A nanobody against a helix-turn-helix protein: residue changes and their predicted effect on binding

The target is a helix-turn-helix protein from Chitinophaga, and the binder is a nanobody. All structures below, and all verdicts on binding, whether up, down or level, are computed estimates and not measurements. Residue numbers simply count along each chain as shown.

Target sequence: MAGKKSEKLDQEYYKRLGKRIKDLRISAGYKNADFFAYDHGIGRSQYSEYERGKDMRLSTLRKLAVAHGITVDVLLKGLA
Starting nanobody sequence: QVQLQESGGGLVQPGGSLRLSCAASGLTSSIYAMGWFRQAPGKEREFVAMILVKLDLTDYADSVKGRFTISRDNGKNTVYLQMDSLKPEDTAVYYCAASSRAGGYSFLPSFYSSWGQGTQVTVSS

A model of the two together, with the target as the first chain:
Amino acid sequence: MAGKKSEKLDQEYYKRLGKRIKDLRISAGYKNADFFAYDHGIGRSQYSEYERGKDMRLSTLRKLAVAHGITVDVLLKGLA
Amino acid sequence: QVQLQESGGGLVQPGGSLRLSCAASGLTSSIYAMGWFRQAPGKEREFVAMILVKLDLTDYADSVKGRFTISRDNGKNTVYLQMDSLKPEDTAVYYCAASSRAGGYSFLPSFYSSWGQGTQVTVSS
């Protein structure tokens, strides 16, 4: 029971983060996710999964924050 | 190309308030981020605040958190800096800055490709 609810809450959070990351990419002028991933040294196949809510390493999260010129805390602001 | 024009600077007493404006013109649809920096005599240009203009994500230097608020006019390409509880150490030339691309650190001046000419804010002792 607790493990299933915790897992569902985690997935909802990752989806919100993925949506934020997609919105940031679009606002940065990248219509194509692959171009964004290429320009910022993020694996292209993995990047699209992050936008869809795949969990990621902290190192990937830091790379995404740098790609957008912000800190991790700004990237995560308001998602919880 | 993006051109930036600051306004709203002036002389104010400690504890007072001032609102700076930054009007952007030119290729404004390409603007990704806007920010405010300040420079006191003999010091380096220092980060004050920034906004990711399409998502309204904001950040502030620790020295101004809770006193300054960055915002934008949705219908115009204008960004504001509301400065409350002003202190003599806030005295500086304030510069508006804009970037048309992601990447790097928005608290560094090198992140921004376009700059205004600056507006003087003086908080008298």

1. Sorry for my English, but I want to ask: after the tyrosine 32 to aspartate and glycine 103 to tyrosine mutations, is the predicted binding to the target going down? Result: Yes, it is predicted to go down, by a large margin, and the starting design stays the best design so far. In that design the binder's Tyr32, in CDR1, lies against target Ser27 and Ala28 and hydrogen-bonds to His68, while Gly103, in CDR3, pairs backbone to backbone with target Ala67. The model gives no reliable placement for either new residue. Aspartate swaps an aromatic ring for a small charged group, which probably costs packing, but the two mutations are not separated.

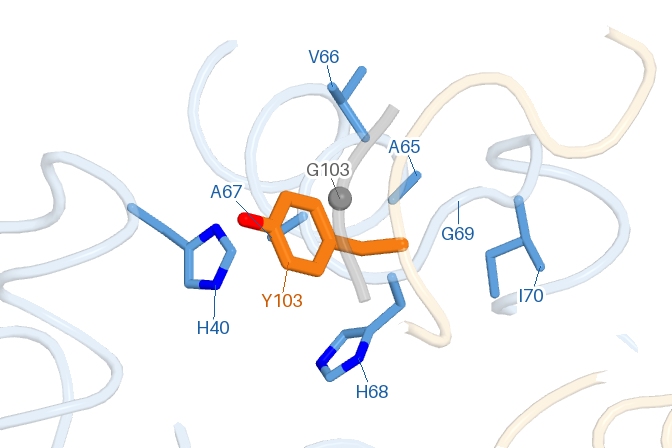
Close-up of the glycine 103 to tyrosine mutation laid onto the earlier design's pose, with the old side chain in gray, the new one in orange and target residues, including Val66, Ala67 and His68, in blue. Here and below, any dashes link polar atoms that lie close in one sampled model; the text follows the consensus of the predictions, so the two can differ.

2. Which better describes the glycine 103 to alanine plus tyrosine 105 to tryptophan variant: a stronger predicted binder than the best design so far, or a weaker one? Result: A much stronger binder, by prediction. Both mutations, in CDR3, are carried forward. Tyr105 only grazes target Val66 and Gly69; Trp105 lies firmly against both and reaches Ile70 as well. Ala103 loses the steady backbone contact with Ala67, so the visible gain is at 105. A larger aromatic surface plausibly suits this nonpolar patch, though the pair is tested together.

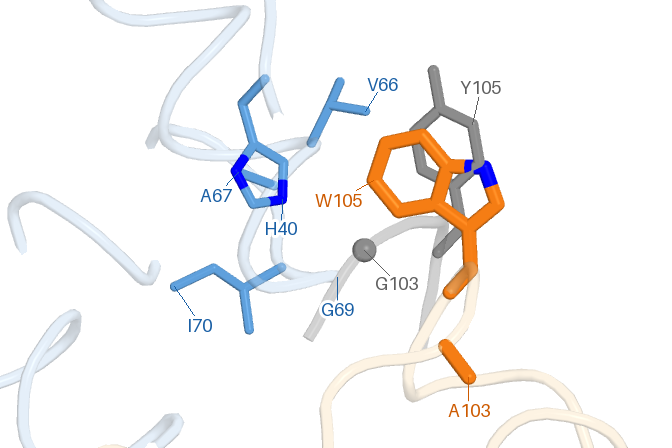
Close-up of the tyrosine 105 to tryptophan and glycine 103 to alanine mutations, with target Val66, Ala67, Gly69 and Ile70.

3. Is this binder improved, by prediction, by tyrosine 32 to asparagine and serine 106 to tryptophan? Result: It appears not; predicted binding worsens greatly, and the best design so far is kept. Tyr32 packs on target Ser27 and Ala28 and hydrogen-bonds to His68. Ser106, in CDR3, bonds to Gly69 through its backbone and also through its side chain. Neither replacement can be placed with confidence. Asparagine is polar but has no ring, so lost aromatic packing is a likely factor; the part played by Trp106 stays unknown.

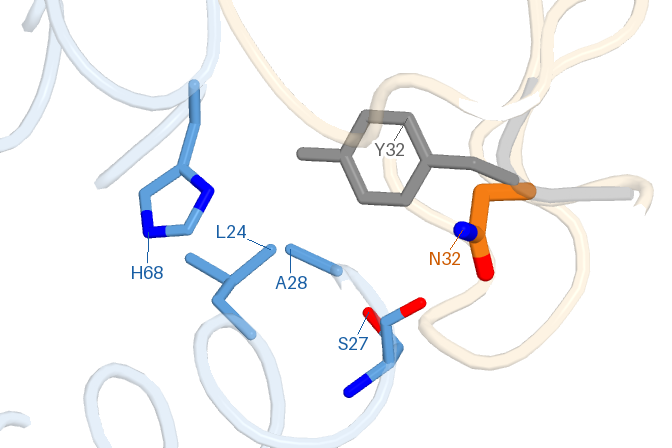
Close-up of the tyrosine 32 to asparagine mutation laid onto the earlier design's pose, with target Leu24, Ser27, Ala28 and His68.

4. Summarise the predicted binding consequence, for the target, of the tyrosine 32 to lysine and serine 106 to tyrosine variant. Result: Strongly reduced binding, as modelled; the best design so far does not change. The same two positions are involved, and again the model cannot settle either new side chain. Lysine brings a flexible positive charge where a ring rested on Ser27 and Ala28, which probably fits poorly. Whether Tyr106 also does harm beside Gly69 cannot be told from this pair.

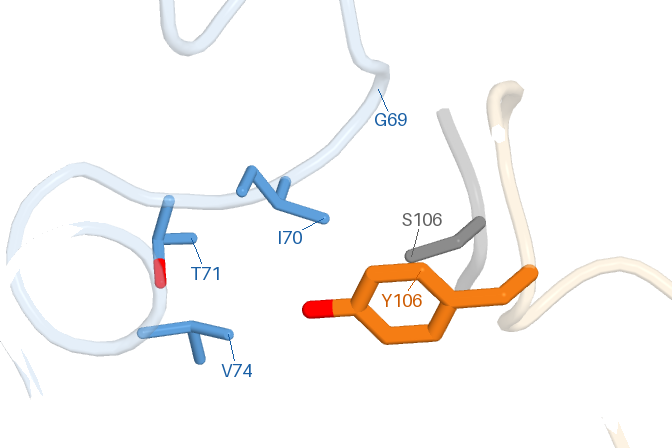
Close-up of the serine 106 to tyrosine mutation, with target Gly69, Ile70, Thr71 and Val74.

5. Sorry for my English, but I want to ask: after lysine 54 to arginine and tryptophan 105 to tyrosine, is the predicted binding to the target going down? Result: Yes, it is expected to go down, and the variant is not kept. In CDR2, Arg54 still packs on target Ser27, just as Lys54 does. In CDR3, Tyr105 keeps Val66 but gives up Gly69 and Ile70. The smaller aromatic side chain covers less of the patch, which may explain the loss, although the arginine is not cleared by this test.

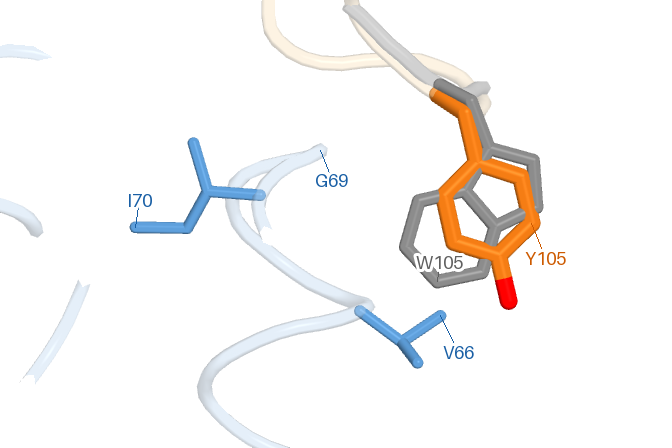
Close-up of the tryptophan 105 to tyrosine mutation, with target Val66, Gly69 and Ile70.

6. Which better describes the tyrosine 32 to threonine plus serine 106 to alanine variant: a stronger predicted binder than the best design so far, or a weaker one? Result: A much weaker one, by prediction, so the best design so far remains. Thr32 and Ala106 both lack a dependable modelled position, and the contacts of Tyr32 with Ser27, Ala28 and His68 can no longer be counted on. Threonine is small and has no ring, a likely handicap here. Ala106 cannot form the side-chain hydrogen bond that Ser106 makes to the Gly69 backbone, but its share of the loss is not isolated.

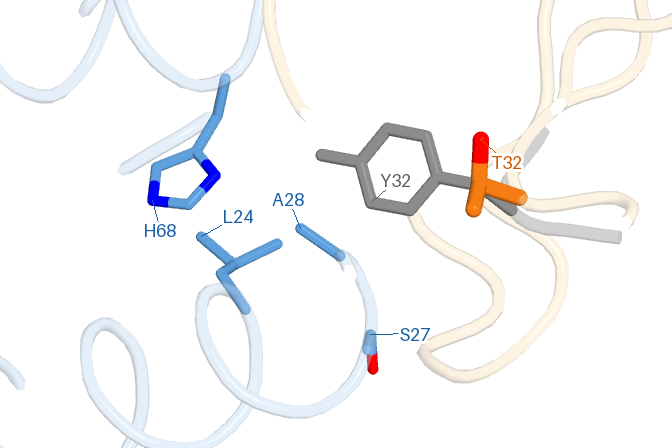
Close-up of the tyrosine 32 to threonine mutation, with target Leu24, Ser27, Ala28 and His68.

7. Is this binder improved, by prediction, by aspartate 59 to alanine and tryptophan 105 to isoleucine? Result: It appears not; predicted binding worsens, and the best design so far stands. Asp59, in CDR2, packs on target Val74, whereas Ala59 scarcely reaches it. Trp105 covers Val66, Gly69 and Ile70, whereas Ile105 has only a marginal touch on Gly69. Both side chains shrink and both contacts fade, so lost surface is a reasonable explanation, shared between the two.

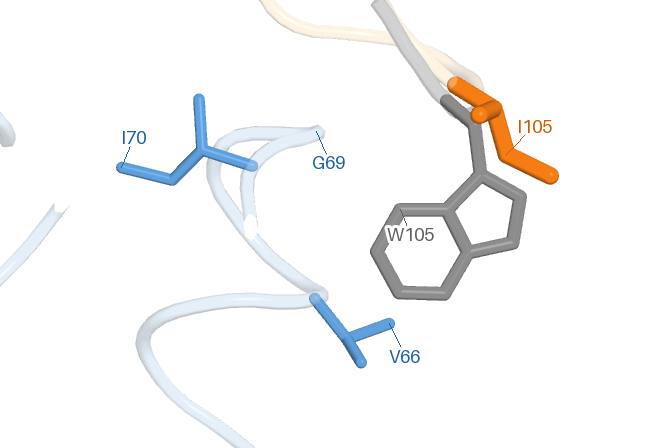
Close-up of the tryptophan 105 to isoleucine mutation, with target Val66, Gly69 and Ile70.

8. Summarise the predicted binding consequence, for the target, of the leucine 52 to isoleucine and arginine 101 to histidine variant. Result: Enhanced binding, as computed, and both mutations are carried forward. In CDR2, Ile52 keeps target Ile70 and adds Leu24. In CDR3, residue 101 has no steady contact before or after. Nearby, Tyr32 gains Leu24 and Leu57 moves from Arg20 to Val74, while Lys54 loses Ser27. More nonpolar contact around Leu24 may help; removing the arginine's charge could matter too.

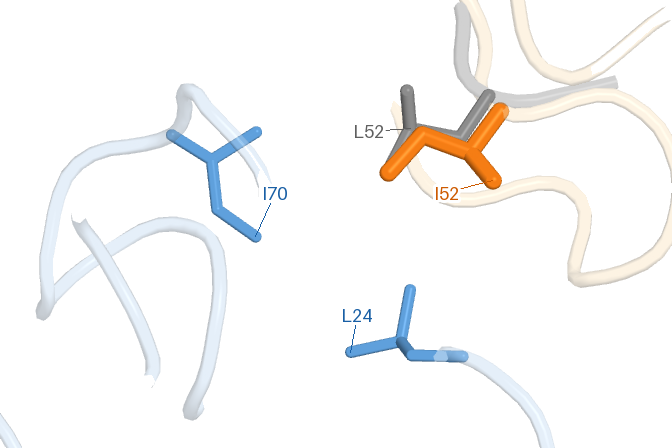
Close-up of the leucine 52 to isoleucine mutation, with target Leu24 and Ile70.

9. Sorry for my English, but I want to ask: after leucine 55 to asparagine and alanine 103 to tyrosine, is the predicted binding to the target going down? Result: Yes, the model has it dropping sharply, and neither mutation is kept. Leu55, in CDR2, packs on target Asp23 and Leu24; Ala103 has no steady contact. Neither new residue gets a trustworthy position. Asparagine puts a polar group where a greasy one met Leu24, a probable cost, but bulky Tyr103 may be equally to blame.

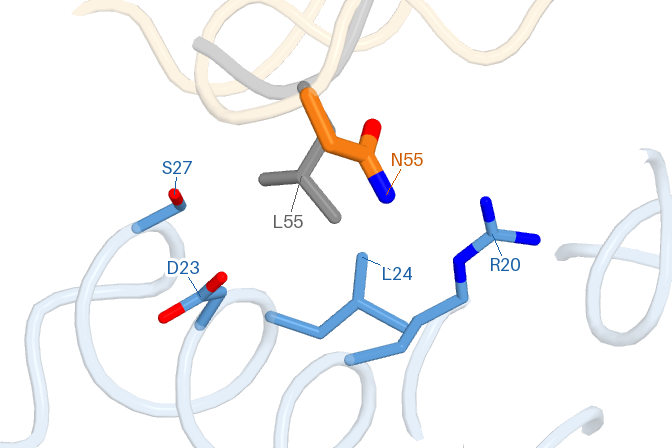
Close-up of the leucine 55 to asparagine mutation laid onto the earlier design's pose, with target Arg20, Asp23, Leu24 and Ser27.

10. Which better describes the threonine 58 to serine plus tryptophan 105 to tyrosine variant: a stronger predicted binder than the best design so far, or a weaker one? Result: A much weaker one, by prediction; the best design so far holds. Ser58, in CDR2, keeps the hydrogen bond from its backbone to target Lys77. Tyr105 again holds Val66 but not Gly69 or Ile70. Elsewhere, Phe111 gains Gly69 and Tyr32 loses Leu24. Reduced aromatic surface at 105 fits the direction, but the contacts do not fully explain so large a drop.

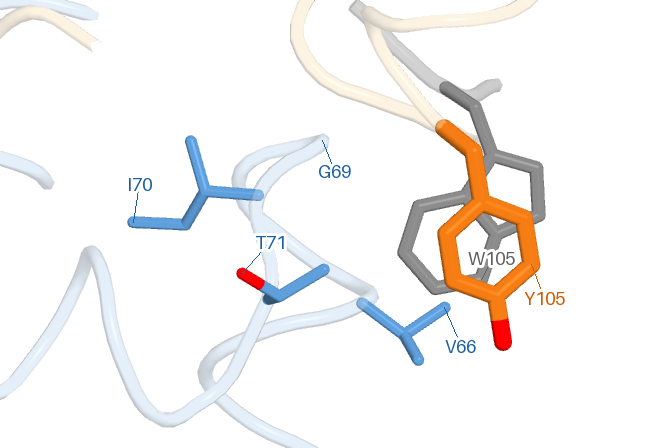
Close-up of the tryptophan 105 to tyrosine mutation, with target Val66, Gly69, Ile70 and Thr71.

11. Is this binder improved, by prediction, by leucine 55 to methionine and phenylalanine 111 to tyrosine? Result: It appears not; predicted binding stays about the same, and the best design so far is retained. Met55 keeps target Asp23 and Leu24 and adds Ser27, and Tyr111, in CDR3, settles on Gly69, which Phe111 only brushes. Against this, Tyr32 loses Leu24 and its hydrogen bond to His68. Methionine is also long and nonpolar, so it plausibly stands in for leucine, with gains and losses roughly cancelling.

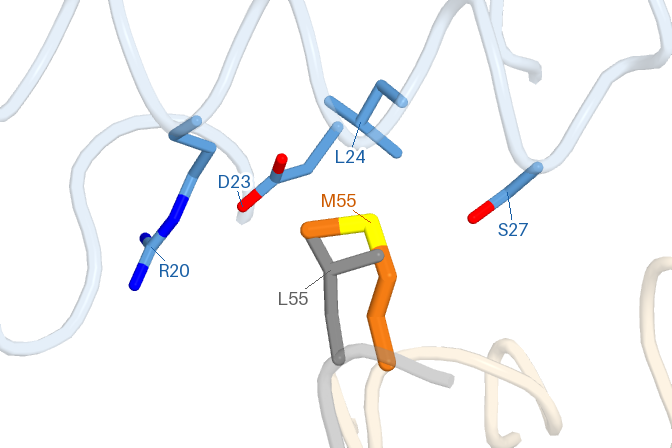
Close-up of the leucine 55 to methionine mutation, with target Arg20, Asp23, Leu24 and Ser27.

12. Summarise the predicted binding consequence, for the target, of the lysine 54 to arginine and leucine 57 to valine variant. Result: Heavily reduced binding, as modelled, so the best design so far is unchanged. Arg54 rests on target Ser27 more firmly than Lys54 does. Leu57, in CDR2, packs on Val74, but Val57 makes only marginal touches on Arg20, Ile70 and Val74. Tyr32 also loses Leu24. Valine's smaller side chain is a likely weak point, though not a proven one.

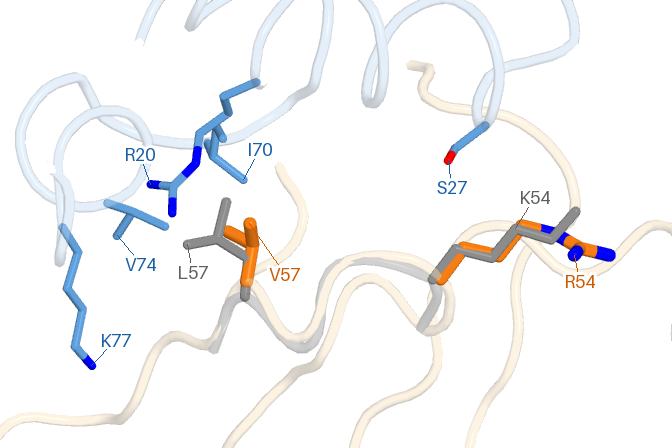
Close-up of the leucine 57 to valine and lysine 54 to arginine mutations, with target Arg20, Ser27, Ile70, Val74 and Lys77.

13. Sorry for my English, but I want to ask: after leucine 55 to isoleucine and glycine 104 to leucine, is the predicted binding to the target going down? Result: Yes, it is predicted to fall a long way, and the variant is set aside. Yet Ile55 still packs on target Asp23 and Leu24, and Leu104, in CDR3, grazes Gly69 just as Gly104 does. The losses lie nearby: Tyr32 leaves Leu24 and Ile52 leaves Ile70. The mutated positions' own contacts do not explain the result.

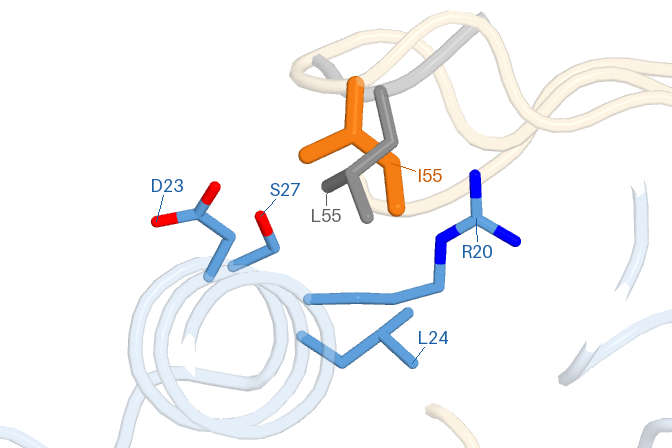
Close-up of the leucine 55 to isoleucine mutation, with target Arg20, Asp23, Leu24 and Ser27.

14. Which better describes the tyrosine 32 to lysine plus leucine 55 to threonine variant: a stronger predicted binder than the best design so far, or a weaker one? Result: A far weaker one, by prediction, and the best design so far stays in place. Tyr32 packs on target Leu24, Ser27 and Ala28 and bonds to His68; Leu55 packs on Asp23 and Leu24. The model is unsure where Lys32 and Thr55 go. Both mutations replace largely nonpolar surface near Leu24 with something charged or more polar, a probable cost that cannot be divided between them.

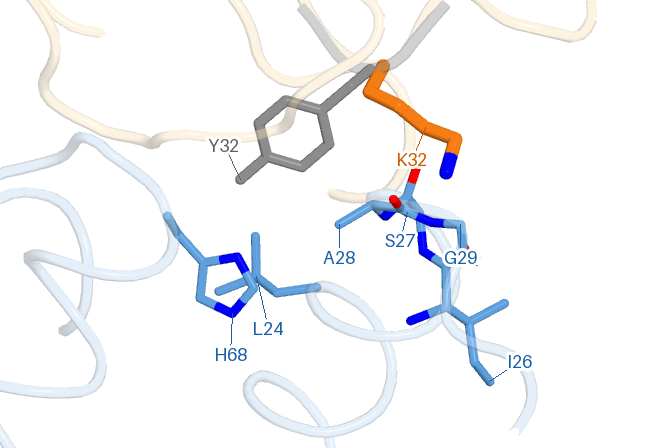
Close-up of the tyrosine 32 to lysine mutation laid onto the earlier design's pose, with target Leu24, Ser27, Ala28 and His68.

15. Is this binder improved, by prediction, by tyrosine 32 to phenylalanine and serine 106 to alanine? Result: It appears so; predicted binding is better, and both mutations are carried forward. Phe32 gives up the hydrogen bonds to target His68 but packs on Leu24, Ser27, Ala28 and His68. Ala106 keeps the backbone pairing with Gly69 and loses only the side-chain bond. His101 now packs on Ala28 and hydrogen-bonds to His68 and to the Ala67 backbone. The ring seems to matter more than the hydroxyl at 32, and the new His101 contacts may contribute.

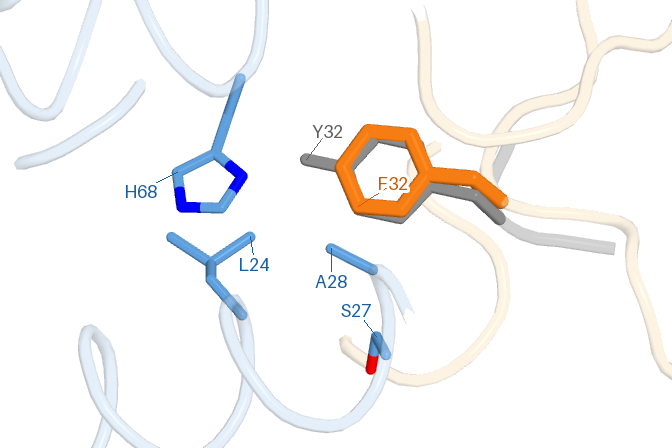
Close-up of the tyrosine 32 to phenylalanine mutation, with target Leu24, Ser27, Ala28 and His68.

16. Summarise the predicted binding consequence, for the target, of the leucine 57 to valine and histidine 101 to glutamine variant. Result: Markedly reduced binding, as computed; the best design so far is kept. Val57 again only skims target Arg20, Ile70 and Val74, where Leu57 packs on Val74. Gln101 has no steady contact, so the packing on Ala28 and the hydrogen bonds to Ala67 and His68 disappear. Ala102 gains His68. Glutamine lacks histidine's aromatic ring, and valine is smaller than leucine; either could underlie the loss.

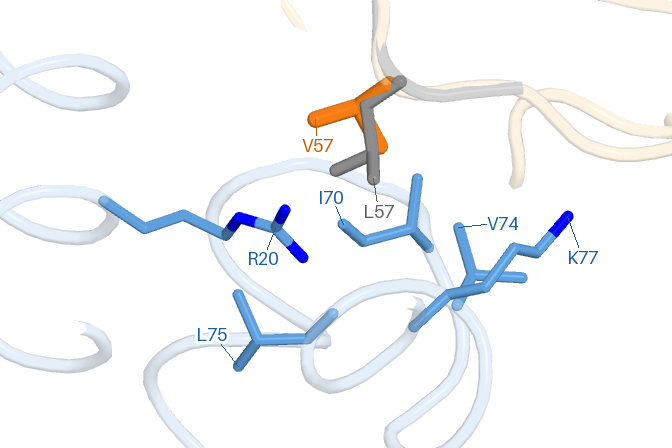
Close-up of the leucine 57 to valine mutation, with target Arg20, Ile70, Val74, Leu75 and Lys77.

17. Sorry for my English, but I want to ask: after lysine 54 to glutamine and glycine 104 to methionine, is the predicted binding to the target going down? Result: Yes, a large fall is predicted, and neither mutation is kept. Gln54 still packs on target Ser27 and even adds a hydrogen bond to it. Met104 brushes Gly69 but no longer Val66. These small changes do not account for the size of the fall; a bulkier side chain at 104 may disturb the loop, but that is only a guess.

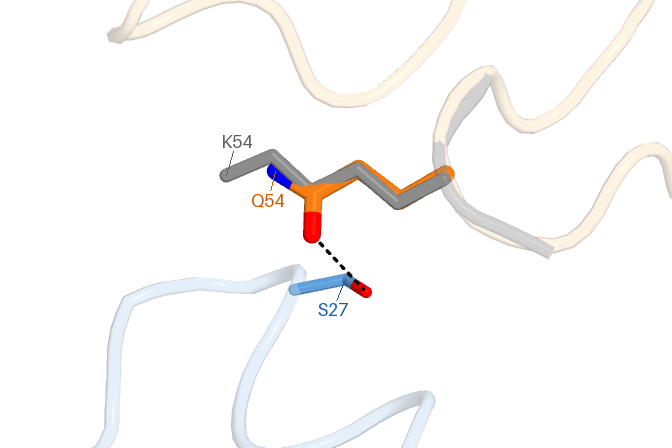
Close-up of the lysine 54 to glutamine mutation, with target Ser27.

The best design overall is the variant from paragraph 15, predicted to bind far better than the starting nanobody. It carries phenylalanine 32, isoleucine 52, histidine 101, alanine 103, tryptophan 105 and alanine 106.

Final nanobody sequence: QVQLQESGGGLVQPGGSLRLSCAASGLTSSIFAMGWFRQAPGKEREFVAMIIVKLDLTDYADSVKGRFTISRDNGKNTVYLQMDSLKPEDTAVYYCAASSHAAGWAFLPSFYSSWGQGTQVTVSS

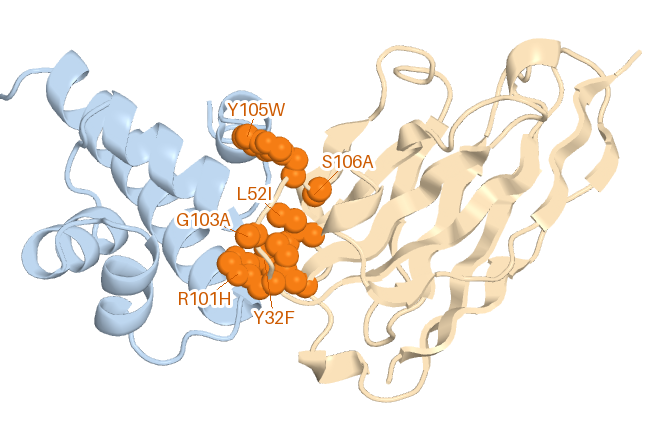
The whole final complex, with the target in pale blue, the binder in pale orange and the side chains that differ from the start as orange spheres.

What this target wants from a binder

The predictions favor a mostly nonpolar binding face, set against target Leu24, Ala28, Val66, Ile70 and Val74. Because every variant carries two mutations, these lessons are tendencies, not proofs.

At position 32, keep an aromatic ring: tyrosine and phenylalanine both serve, while aspartate, asparagine, lysine and threonine all appear in much weaker predicted variants. At 105, tryptophan is favored, since tyrosine and isoleucine cover less and come with predicted losses. At 57, leucine looks better than valine, which twice accompanies a large drop. At 55, leucine or methionine is favored; asparagine and threonine do poorly, and so does isoleucine, for reasons its contacts do not show.

Isoleucine at 52 and histidine at 101 belong to the best design, but their separate effects are unknown. At 106, the backbone pairing with Gly69 survives with alanine, whose success is seen only beside Phe32. Lys54, Thr58 and Asp59 are best left alone until tested singly.

Avoid charged or small polar side chains at 32, and be wary of bulk at 103 and 104: tyrosine at the first, and leucine or methionine at the second, occur only in variants with large predicted losses.